# Reading a Minibinder Interface, One Mutation at a Time

The target is a HIT domain-containing protein from Alphaproteobacteria; the sequence shown may be one domain of it.

Target sequence: MTKITLNQSLSNNNIDFIDPKLINDCFYVAELELSVVLLMNDCNYPWLILVPRFGQAYDLTDLDYIKQRVLLEEINLCGEFLKENFQVDKLNIASLGNVVKQLHVHVIARSTTDLTFPKPVWGNSTAKPYQANIANKIISDFKEFIKNKIKSNG

Starting minibinder, the first current lead: MKLTEEEKKEFKKEFKELIKKRFGGYNYSYTIELDGEKVIFTLEVDDDDVDDEEVLKEQFEFLLNNFIAEMAKKQ

Every structure here is a computed model, and every change in binding is a model's judgement of a predicted interface, not a measurement.

## Helix 1 and the edge strand

Q: Arg22, on the binder's helix 1, hydrogen-bonds through its side chain to the backbone of the target's Cys26 and lies against the target's Phe27. Lys38, on strand 2, makes slight contact with the target's Gln8, and Asn65, on helix 2, rests on the target's Ile15. Does the triple mutant R22I, K38L, N65S cost us anything in binding to the target?

A: Yes, a large loss of binding is predicted, so the current lead stays. Ile22 only grazes the target's Ile23, Cys26 and Phe27. Leu38 reaches the target's Asn7 and Gln8, and Ser65 hydrogen-bonds Gln8. Isoleucine's side chain cannot hydrogen-bond, which may matter at position 22, but the three mutations are not separated.

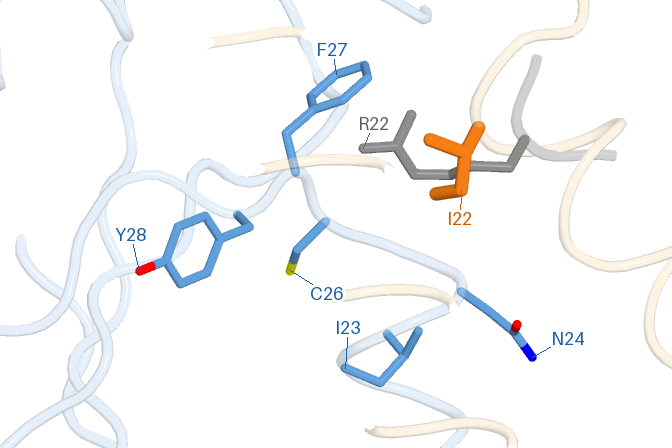
R22I beside the target's Ile23, Cys26 and Phe27, with the old side chain in gray, the new one orange and the target's residues blue. In every panel, a dashed line is a polar contact in that particular model; the description keeps to bonds found in a majority of the models.

Q: Ile40, on strand 2 of the binder, lightly touches the target's Thr5, Leu6 and Asn7. Would the I40T mutant bind the target better or worse than the current lead?

A: Much worse, by prediction, and the mutation is dropped. Yet Thr40 gains a hydrogen bond to the target's Asn7. The contacts do not explain the result.

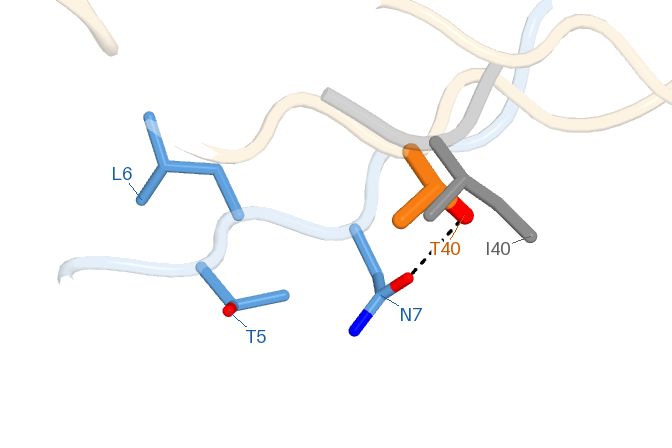
I40T beside the target's Thr5, Leu6 and Asn7.

Q: Arg22 still has its bond to the target's Cys26 backbone and its contact with Phe27. Phe41, on strand 2, pairs backbone to backbone with the target's Leu6 and also covers it with its side chain. Lys73, near the end of helix 2, lies on the target's Phe17. Is complex formation with the target favoured or disfavoured by R22Y, F41A and K73R together?

A: Favoured, according to the model. All three mutations carry forward into a new current lead. Tyr22 hydrogen-bonds through its side chain to the backbone of the target's Ile23 and Cys26, and rests on Cys26 and Phe27. Ala41 keeps the backbone pairing but loses the side-chain contact, while Arg73 stays on Phe17. Tyrosine offers both an aromatic ring and a polar hydroxyl, which probably suits this spot, though the gain belongs to the trio.

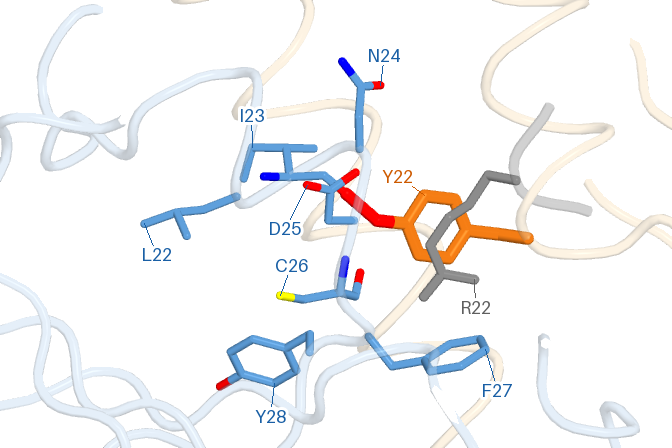
R22Y beside the target's Ile23, Cys26, Phe27 and neighbouring residues.

Q: Glu44, on strand 2 of the binder, touches the target's Met1 and Lys3 and forms a salt bridge with Lys3. Does E44K cost us anything in binding to the target?

A: No clear cost is predicted; binding holds at about the same level, and the current lead keeps Glu44. Lys44 still touches the target's Lys3, now without the salt bridge. Like charges should repel, so this salt bridge probably contributes little overall.

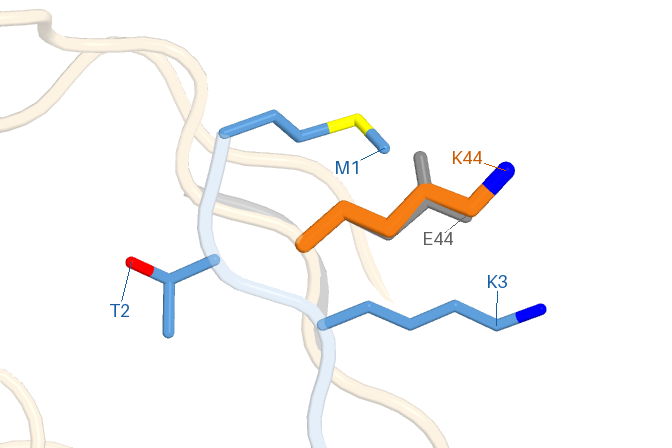
E44K beside the target's Met1, Thr2 and Lys3.

## Helix 2 and the loop before the strand

Q: Glu37, in the loop before strand 2, pairs backbone to backbone with the target's Leu10 and hydrogen-bonds Ser11. On helix 2, Glu54 slightly touches the target's Lys143, while Gln59 lies on Phe27 and Tyr28 and bonds through its side chain to Tyr28's backbone. Would the E37F, E54W, Q59M mutant bind the target better or worse than the current lead?

A: Much worse, in the model's view, so none of the three is kept. The model cannot settle how this mutant sits on the target, so there are no new contacts to interpret and no single mutation to blame.

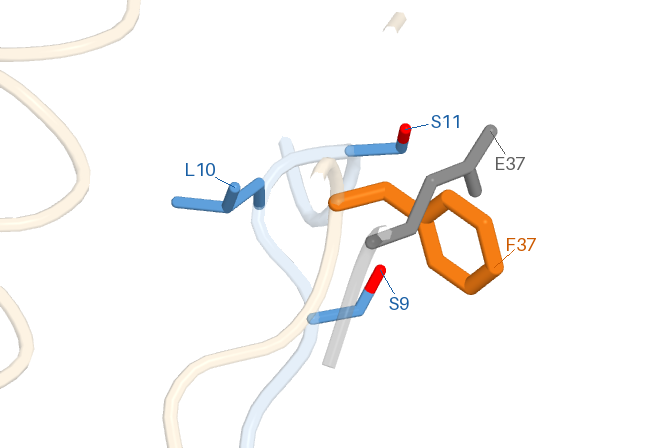
E37F, laid onto the earlier design's pose, beside the target's Ser9, Leu10 and Ser11.

Q: Asn66, on helix 2 of the binder, rests against the target's Ile23. Is complex formation with the target favoured or disfavoured by N66F?

A: Favoured, by prediction, and Phe66 joins the current lead. It covers the target's Pro20 as well as Ile23. This is a single mutation, so the gain is its own. A large, greasy ring probably suits these nonpolar neighbours better than a small polar amide.

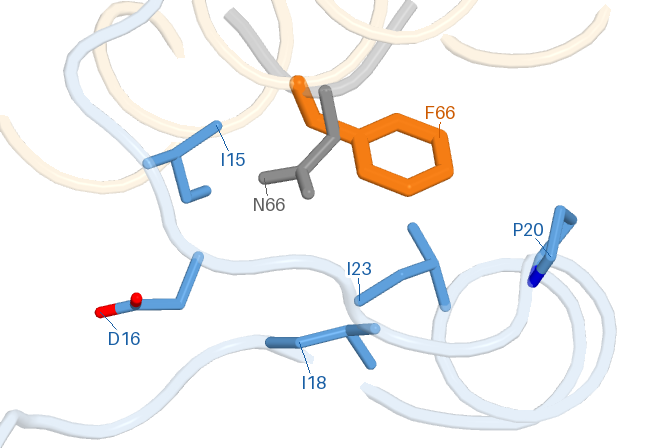
N66F beside the target's Pro20, Ile23 and nearby residues.

Q: Tyr22 now hydrogen-bonds through its side chain to the backbone of the target's Cys26 and Tyr28, and rests on Phe27. Glu37 pairs with the target's Leu10 and bonds Ser11. Leu56, on helix 2, lies on the target's Thr2. Does the Y22I, E37Q, L56W mutant cost us anything in binding to the target?

A: Yes, a large loss is predicted, and the current lead is unchanged. Ile22 barely meets the target's Phe27 and Ala132. Gln37 keeps the Leu10 pairing but not the Ser11 bond, and Trp56 stays on Thr2. Losing tyrosine's polar group and ring may hurt, but the mutations came together.

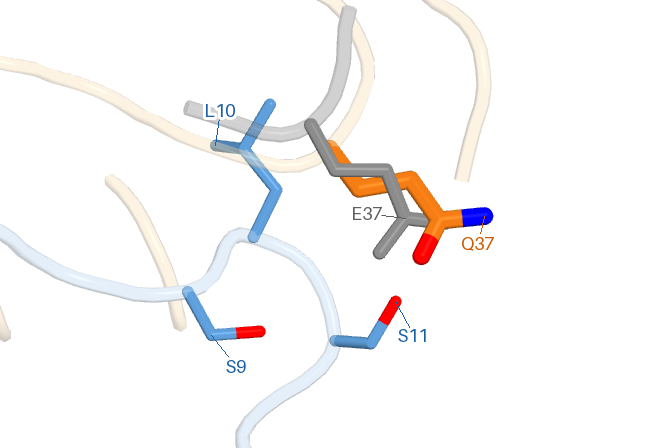
E37Q, from the mutant with Y22I and L56W, beside the target's Ser9, Leu10 and Ser11.

Q: Now take the loop residue Glu37 alone, with its backbone pairing to the target's Leu10 and its hydrogen bond to Ser11. Would the E37Q mutant bind the target better or worse than the current lead?

A: Neither; the two are predicted to be about equal, and Glu37 stays. Gln37 keeps the backbone pairing and loses the Ser11 bond. Glutamine is similar in size and still polar, which may be enough here.

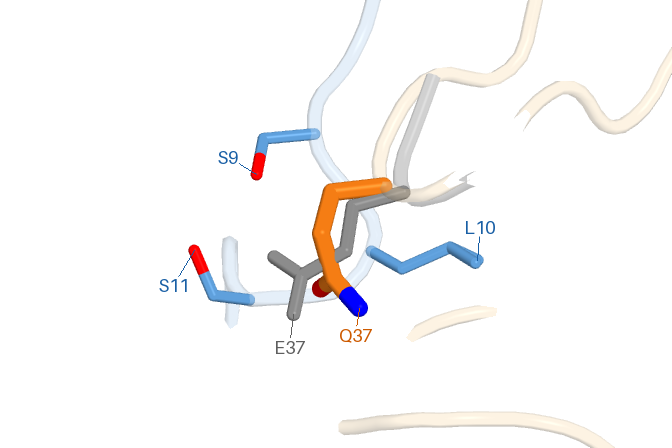
E37Q as a single mutation beside the target's Ser9, Leu10 and Ser11.

## The strand and the turn after it

Q: On strand 2 of the binder, Ala41 pairs backbone to backbone with the target's Leu6, and Glu44 contacts and salt-bridges Lys3. On helix 2, Gln59 touches the target's Tyr28 and bonds through its side chain to that residue's backbone. Is complex formation with the target favoured or disfavoured by A41M, E44K and Q59M together?

A: Strongly disfavoured, the model predicts; the current lead stands. Met41 keeps its pairing and Lys44 still touches Lys3, without the salt bridge. Met59 loses its bond and shifts to the target's Phe27. E44K alone made little difference, so suspicion falls on the other two, perhaps on methionine's inability to replace glutamine's polar amide.

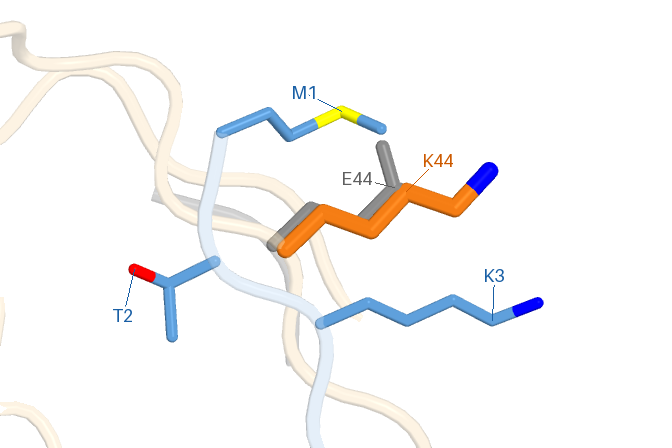
E44K, from the mutant with A41M and Q59M, beside the target's Met1, Thr2 and Lys3.

Q: Asp51, in the loop leading to helix 2, lightly touches the target's Asn136, Lys137 and Ser140. Does D51S cost us anything in binding to the target?

A: No meaningful cost is predicted; binding is about the same, and Asp51 remains. Ser51 settles against the target's Lys137. A negative charge near this lysine does not seem essential.

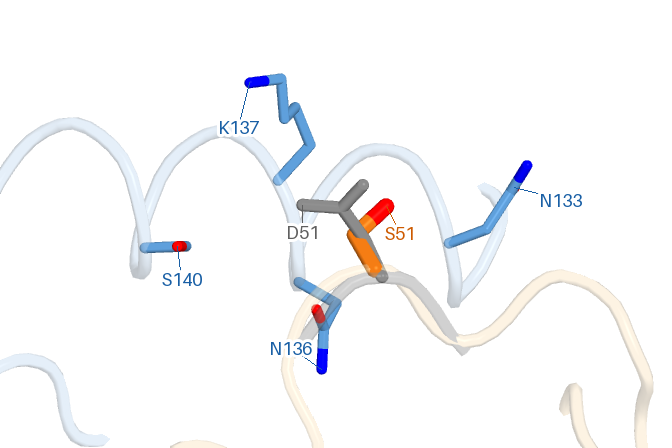
D51S beside the target's Asn133, Asn136, Lys137 and Ser140.

Q: Val39 and Val45, on strand 2, pair backbone to backbone with the target's Gln8 and Thr2, and Val39 also touches Leu10. Phe66, on helix 2, covers the target's Pro20 and Ile23. Would the V39L, V45L, F66R mutant bind the target better or worse than the current lead?

A: Much worse, by prediction, so all three are set aside. Both strand pairings survive, Leu39 still touches Leu10, and Arg66 still reaches Pro20 and Ile23. The contact changes at these positions do not account for the drop. A charge among nonpolar residues may be unwelcome, but F66R is not isolated.

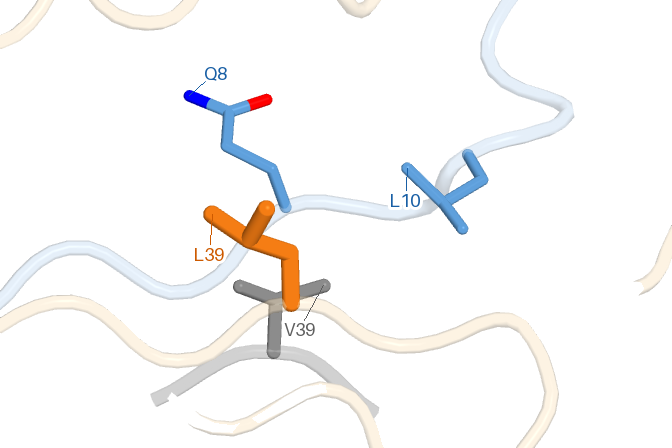
V39L beside the target's Gln8 and Leu10.

## The loop after helix 1 and the face of helix 2

Q: Tyr26, in the loop after helix 1, touches the target's Ala132 and bonds through its side chain to that residue's backbone. Its neighbour Asn27 has no steady contact. Ile68, on helix 2, lies on the target's Gln8 and Leu10. Is complex formation with the target favoured or disfavoured by Y26N, N27D and I68K together?

A: Disfavoured, by prediction, and the current lead holds. Asn26 loses touch with the target, and Asp27 only grazes Met1. Lys68 stays on Leu10 and adds side-chain hydrogen bonds to Gln8 and to the backbone of Ser9 and Asn12. Those new bonds do not rescue the mutant; the smaller Asn26 giving up Ala132 may be part of the reason.

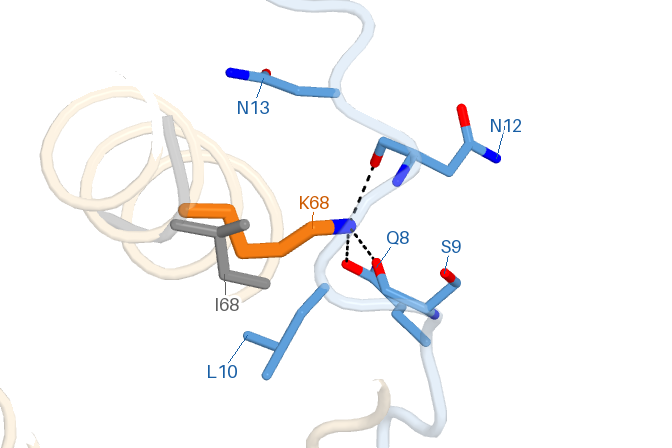
I68K beside the target's Gln8, Ser9, Leu10, Asn12 and Asn13.

Q: Leu63, on helix 2 of the binder, makes slight contact with the target's Ile23. Does L63M cost us anything in binding to the target?

A: No real cost is predicted; binding is about the same, and Leu63 stays. Met63 has no steady contact with the target. Both side chains are nonpolar and similar in size, so a small effect is unsurprising.

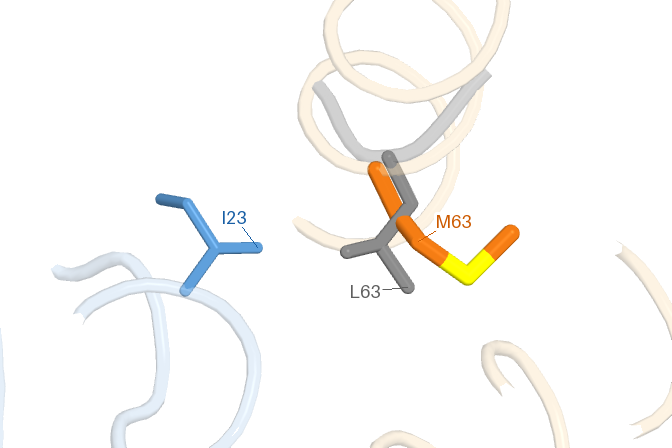
L63M beside the target's Ile23.

Q: Glu44, on strand 2, still touches the target's Lys3 and salt-bridges it. Would the E44S mutant bind the target better or worse than the current lead?

A: Neither; the prediction is about level, and Glu44 is retained. Ser44 merely brushes the target's Thr2 and Lys3. As with E44K, losing the salt bridge carries no clear predicted penalty.

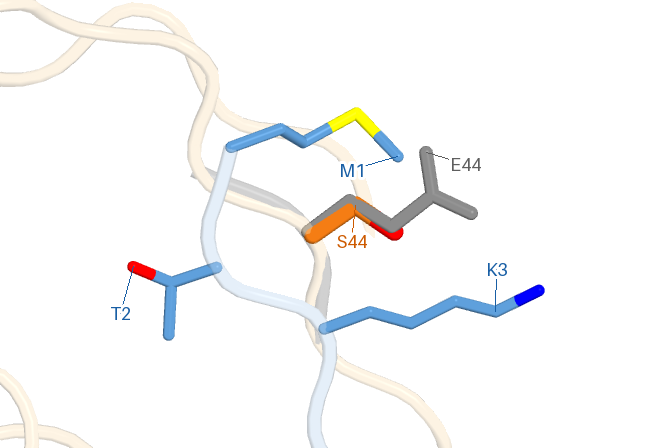
E44S beside the target's Met1, Thr2 and Lys3.

Q: Ile40, on strand 2, grazes the target's Thr5, Leu6 and Asn7. Asp51, in the loop, grazes Asn136, Lys137 and Ser140. Phe66, on helix 2, covers Pro20 and Ile23. Is complex formation with the target favoured or disfavoured by I40T, D51V and F66W together?

A: Favoured, the model predicts, and all three mutations enter the current lead. Thr40 hydrogen-bonds the target's Asn7. Val51 touches Lys137, and its backbone bonds Asn136. Trp66 keeps Pro20 and Ile23 and adds a side-chain bond to Ile18's backbone. Tryptophan joins a large ring to a polar group, which may help. Still, the gain is shared, and I40T alone fared much worse on the starting design.

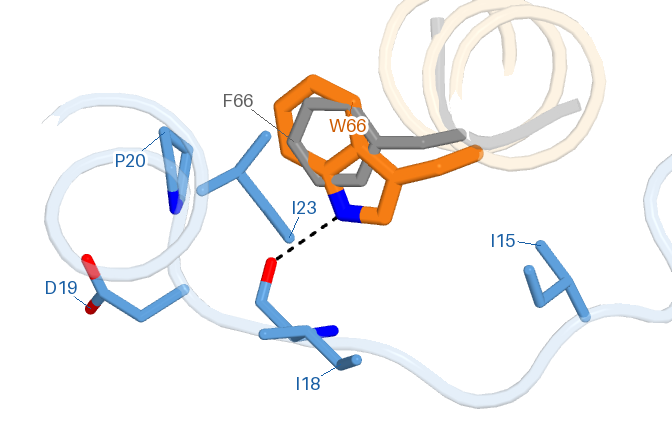
F66W beside the target's Ile18, Pro20, Ile23 and neighbouring residues.

## The strand and helix 2 together

Q: Leu43, on strand 2, pairs backbone to backbone with the target's Ile4. On helix 2, Leu63 grazes Ile23, and Leu64 rests on Leu6 and Gln8. Does the L43K, L63A, L64R mutant cost us anything in binding to the target?

A: Yes, a large loss is predicted, and the current lead is untouched. The model gives no dependable placement for the mutant, so its contacts cannot be read. Swapping two leucines for positive charges could plausibly hurt, but nothing here separates the three.

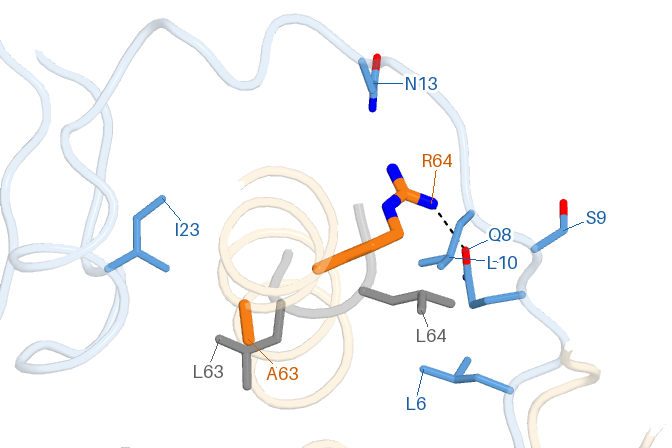
L64R and L63A beside the target's Leu6, Gln8, Ile23 and nearby residues.

Q: Ala41, on strand 2, pairs backbone to backbone with the target's Leu6. On helix 2, Gln59 touches Tyr28 and bonds through its side chain to that residue's backbone, and Arg73 lies on Phe17. Would the A41V, Q59P, R73K mutant bind the target better or worse than the current lead?

A: Much worse, by prediction, so nothing changes in the lead. Val41 keeps the pairing and Lys73 stays on Phe17. Pro59 still touches Tyr28 but has lost the bond. Proline generally disrupts helices, making it a likely contributor, though not a proven one.

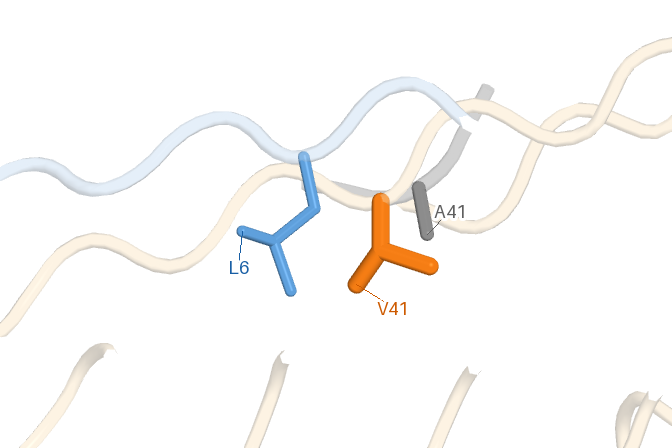
A41V beside the target's Leu6.

Q: Leu18, on helix 1, rests on the target's Ile23. On helix 2, Lys57 lies on Ile4 and Arg73 on Phe17. Is complex formation with the target favoured or disfavoured by L18N, K57Q and R73K together?

A: Disfavoured, by prediction, and the current lead remains. Asn18 only skims Ile23 and Asn24, while Gln57 and Lys73 hold their predecessors' contacts. Polar asparagine probably suits Ile23 less well than leucine does, but the effect is not isolated.

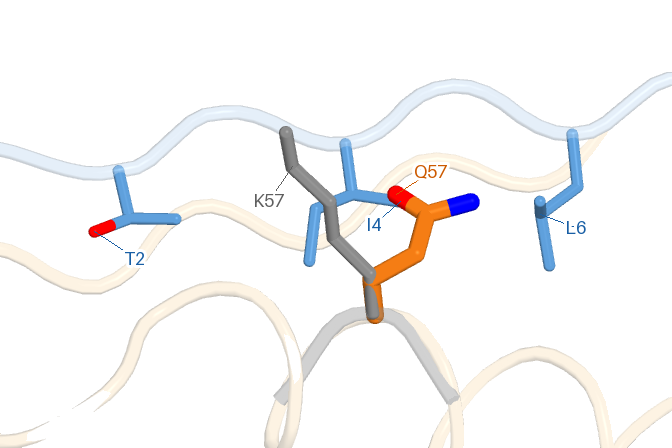
K57Q beside the target's Thr2, Ile4 and Leu6.

Q: Glu37, in the loop before strand 2, pairs backbone to backbone with the target's Leu10 and hydrogen-bonds Ser11. Does E37L cost us anything in binding to the target?

A: Yes, some binding is predicted to be lost, and Glu37 stays. Leu37 keeps the backbone pairing but not the Ser11 bond. E37Q lost that bond too, at no clear cost, so the likelier problem is putting a nonpolar side chain here.

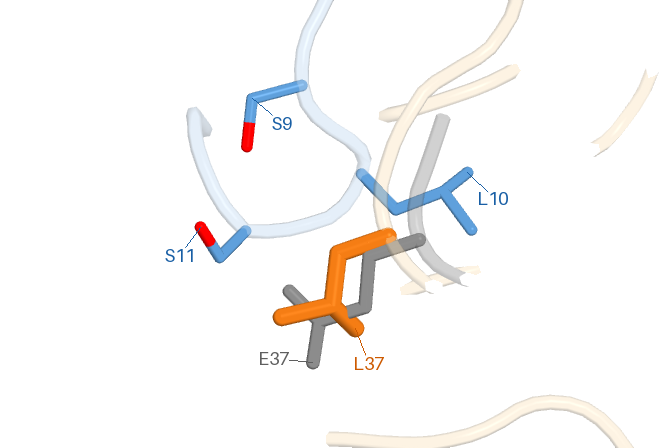
E37L beside the target's Ser9, Leu10 and Ser11.

## The whole interface

The overall best is the lead formed by I40T, D51V and F66W on top of the earlier gains. Relative to the start it carries R22Y, I40T, F41A, D51V, N66W and K73R, and its predicted binding is far better.

Best design: MKLTEEEKKEFKKEFKELIKKYFGGYNYSYTIELDGEKVTATLEVDDDDVVDEEVLKEQFEFLLNWFIAEMARKQ

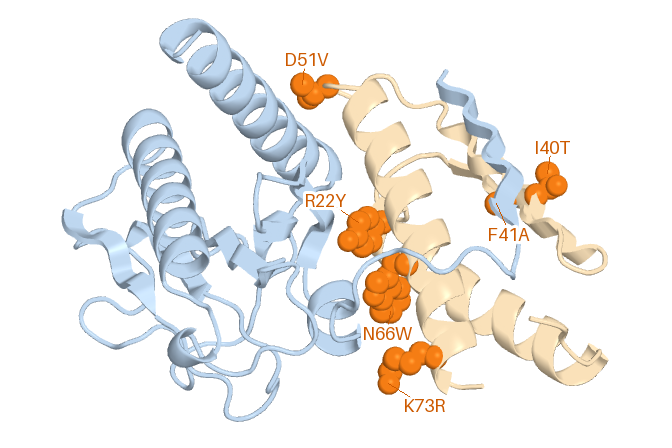
The whole complex, target pale blue and binder pale orange, with the side chains that differ from the start as orange spheres.

## What this target wants from a binder

The predictions favor a binder strand that pairs with the target's first strand: binder residues 37, 39, 41, 43 and 45 meet Leu10, Gln8, Leu6, Ile4 and Thr2 through their backbones. That pairing is not sufficient, since several mutants keep it and still score poorly.

Position 66 has the clearest lesson: a large aromatic side chain over the target's Pro20 and Ile23. Phenylalanine helps by itself; tryptophan appears in a further gain, and arginine in a large loss, each alongside other mutations. At position 22, the predictions favor tyrosine, which combines a ring with hydrogen bonding; isoleucine appears in two poor mutants, never alone.

Position 37 is best kept polar: glutamine is tolerated, leucine is not. At position 59, glutamine's bond to Tyr28 looks worth keeping, as methionine and proline occur only in much weaker combinations. Tyr26 and Leu18 also seem worth preserving, with the same doubt.

Position 44 is permissive, because neither lysine nor serine alone changes much. Position 51 tolerates serine, and valine sits in the best design. Position 40 warns that context matters: threonine fails alone on the start, yet belongs to the best combination.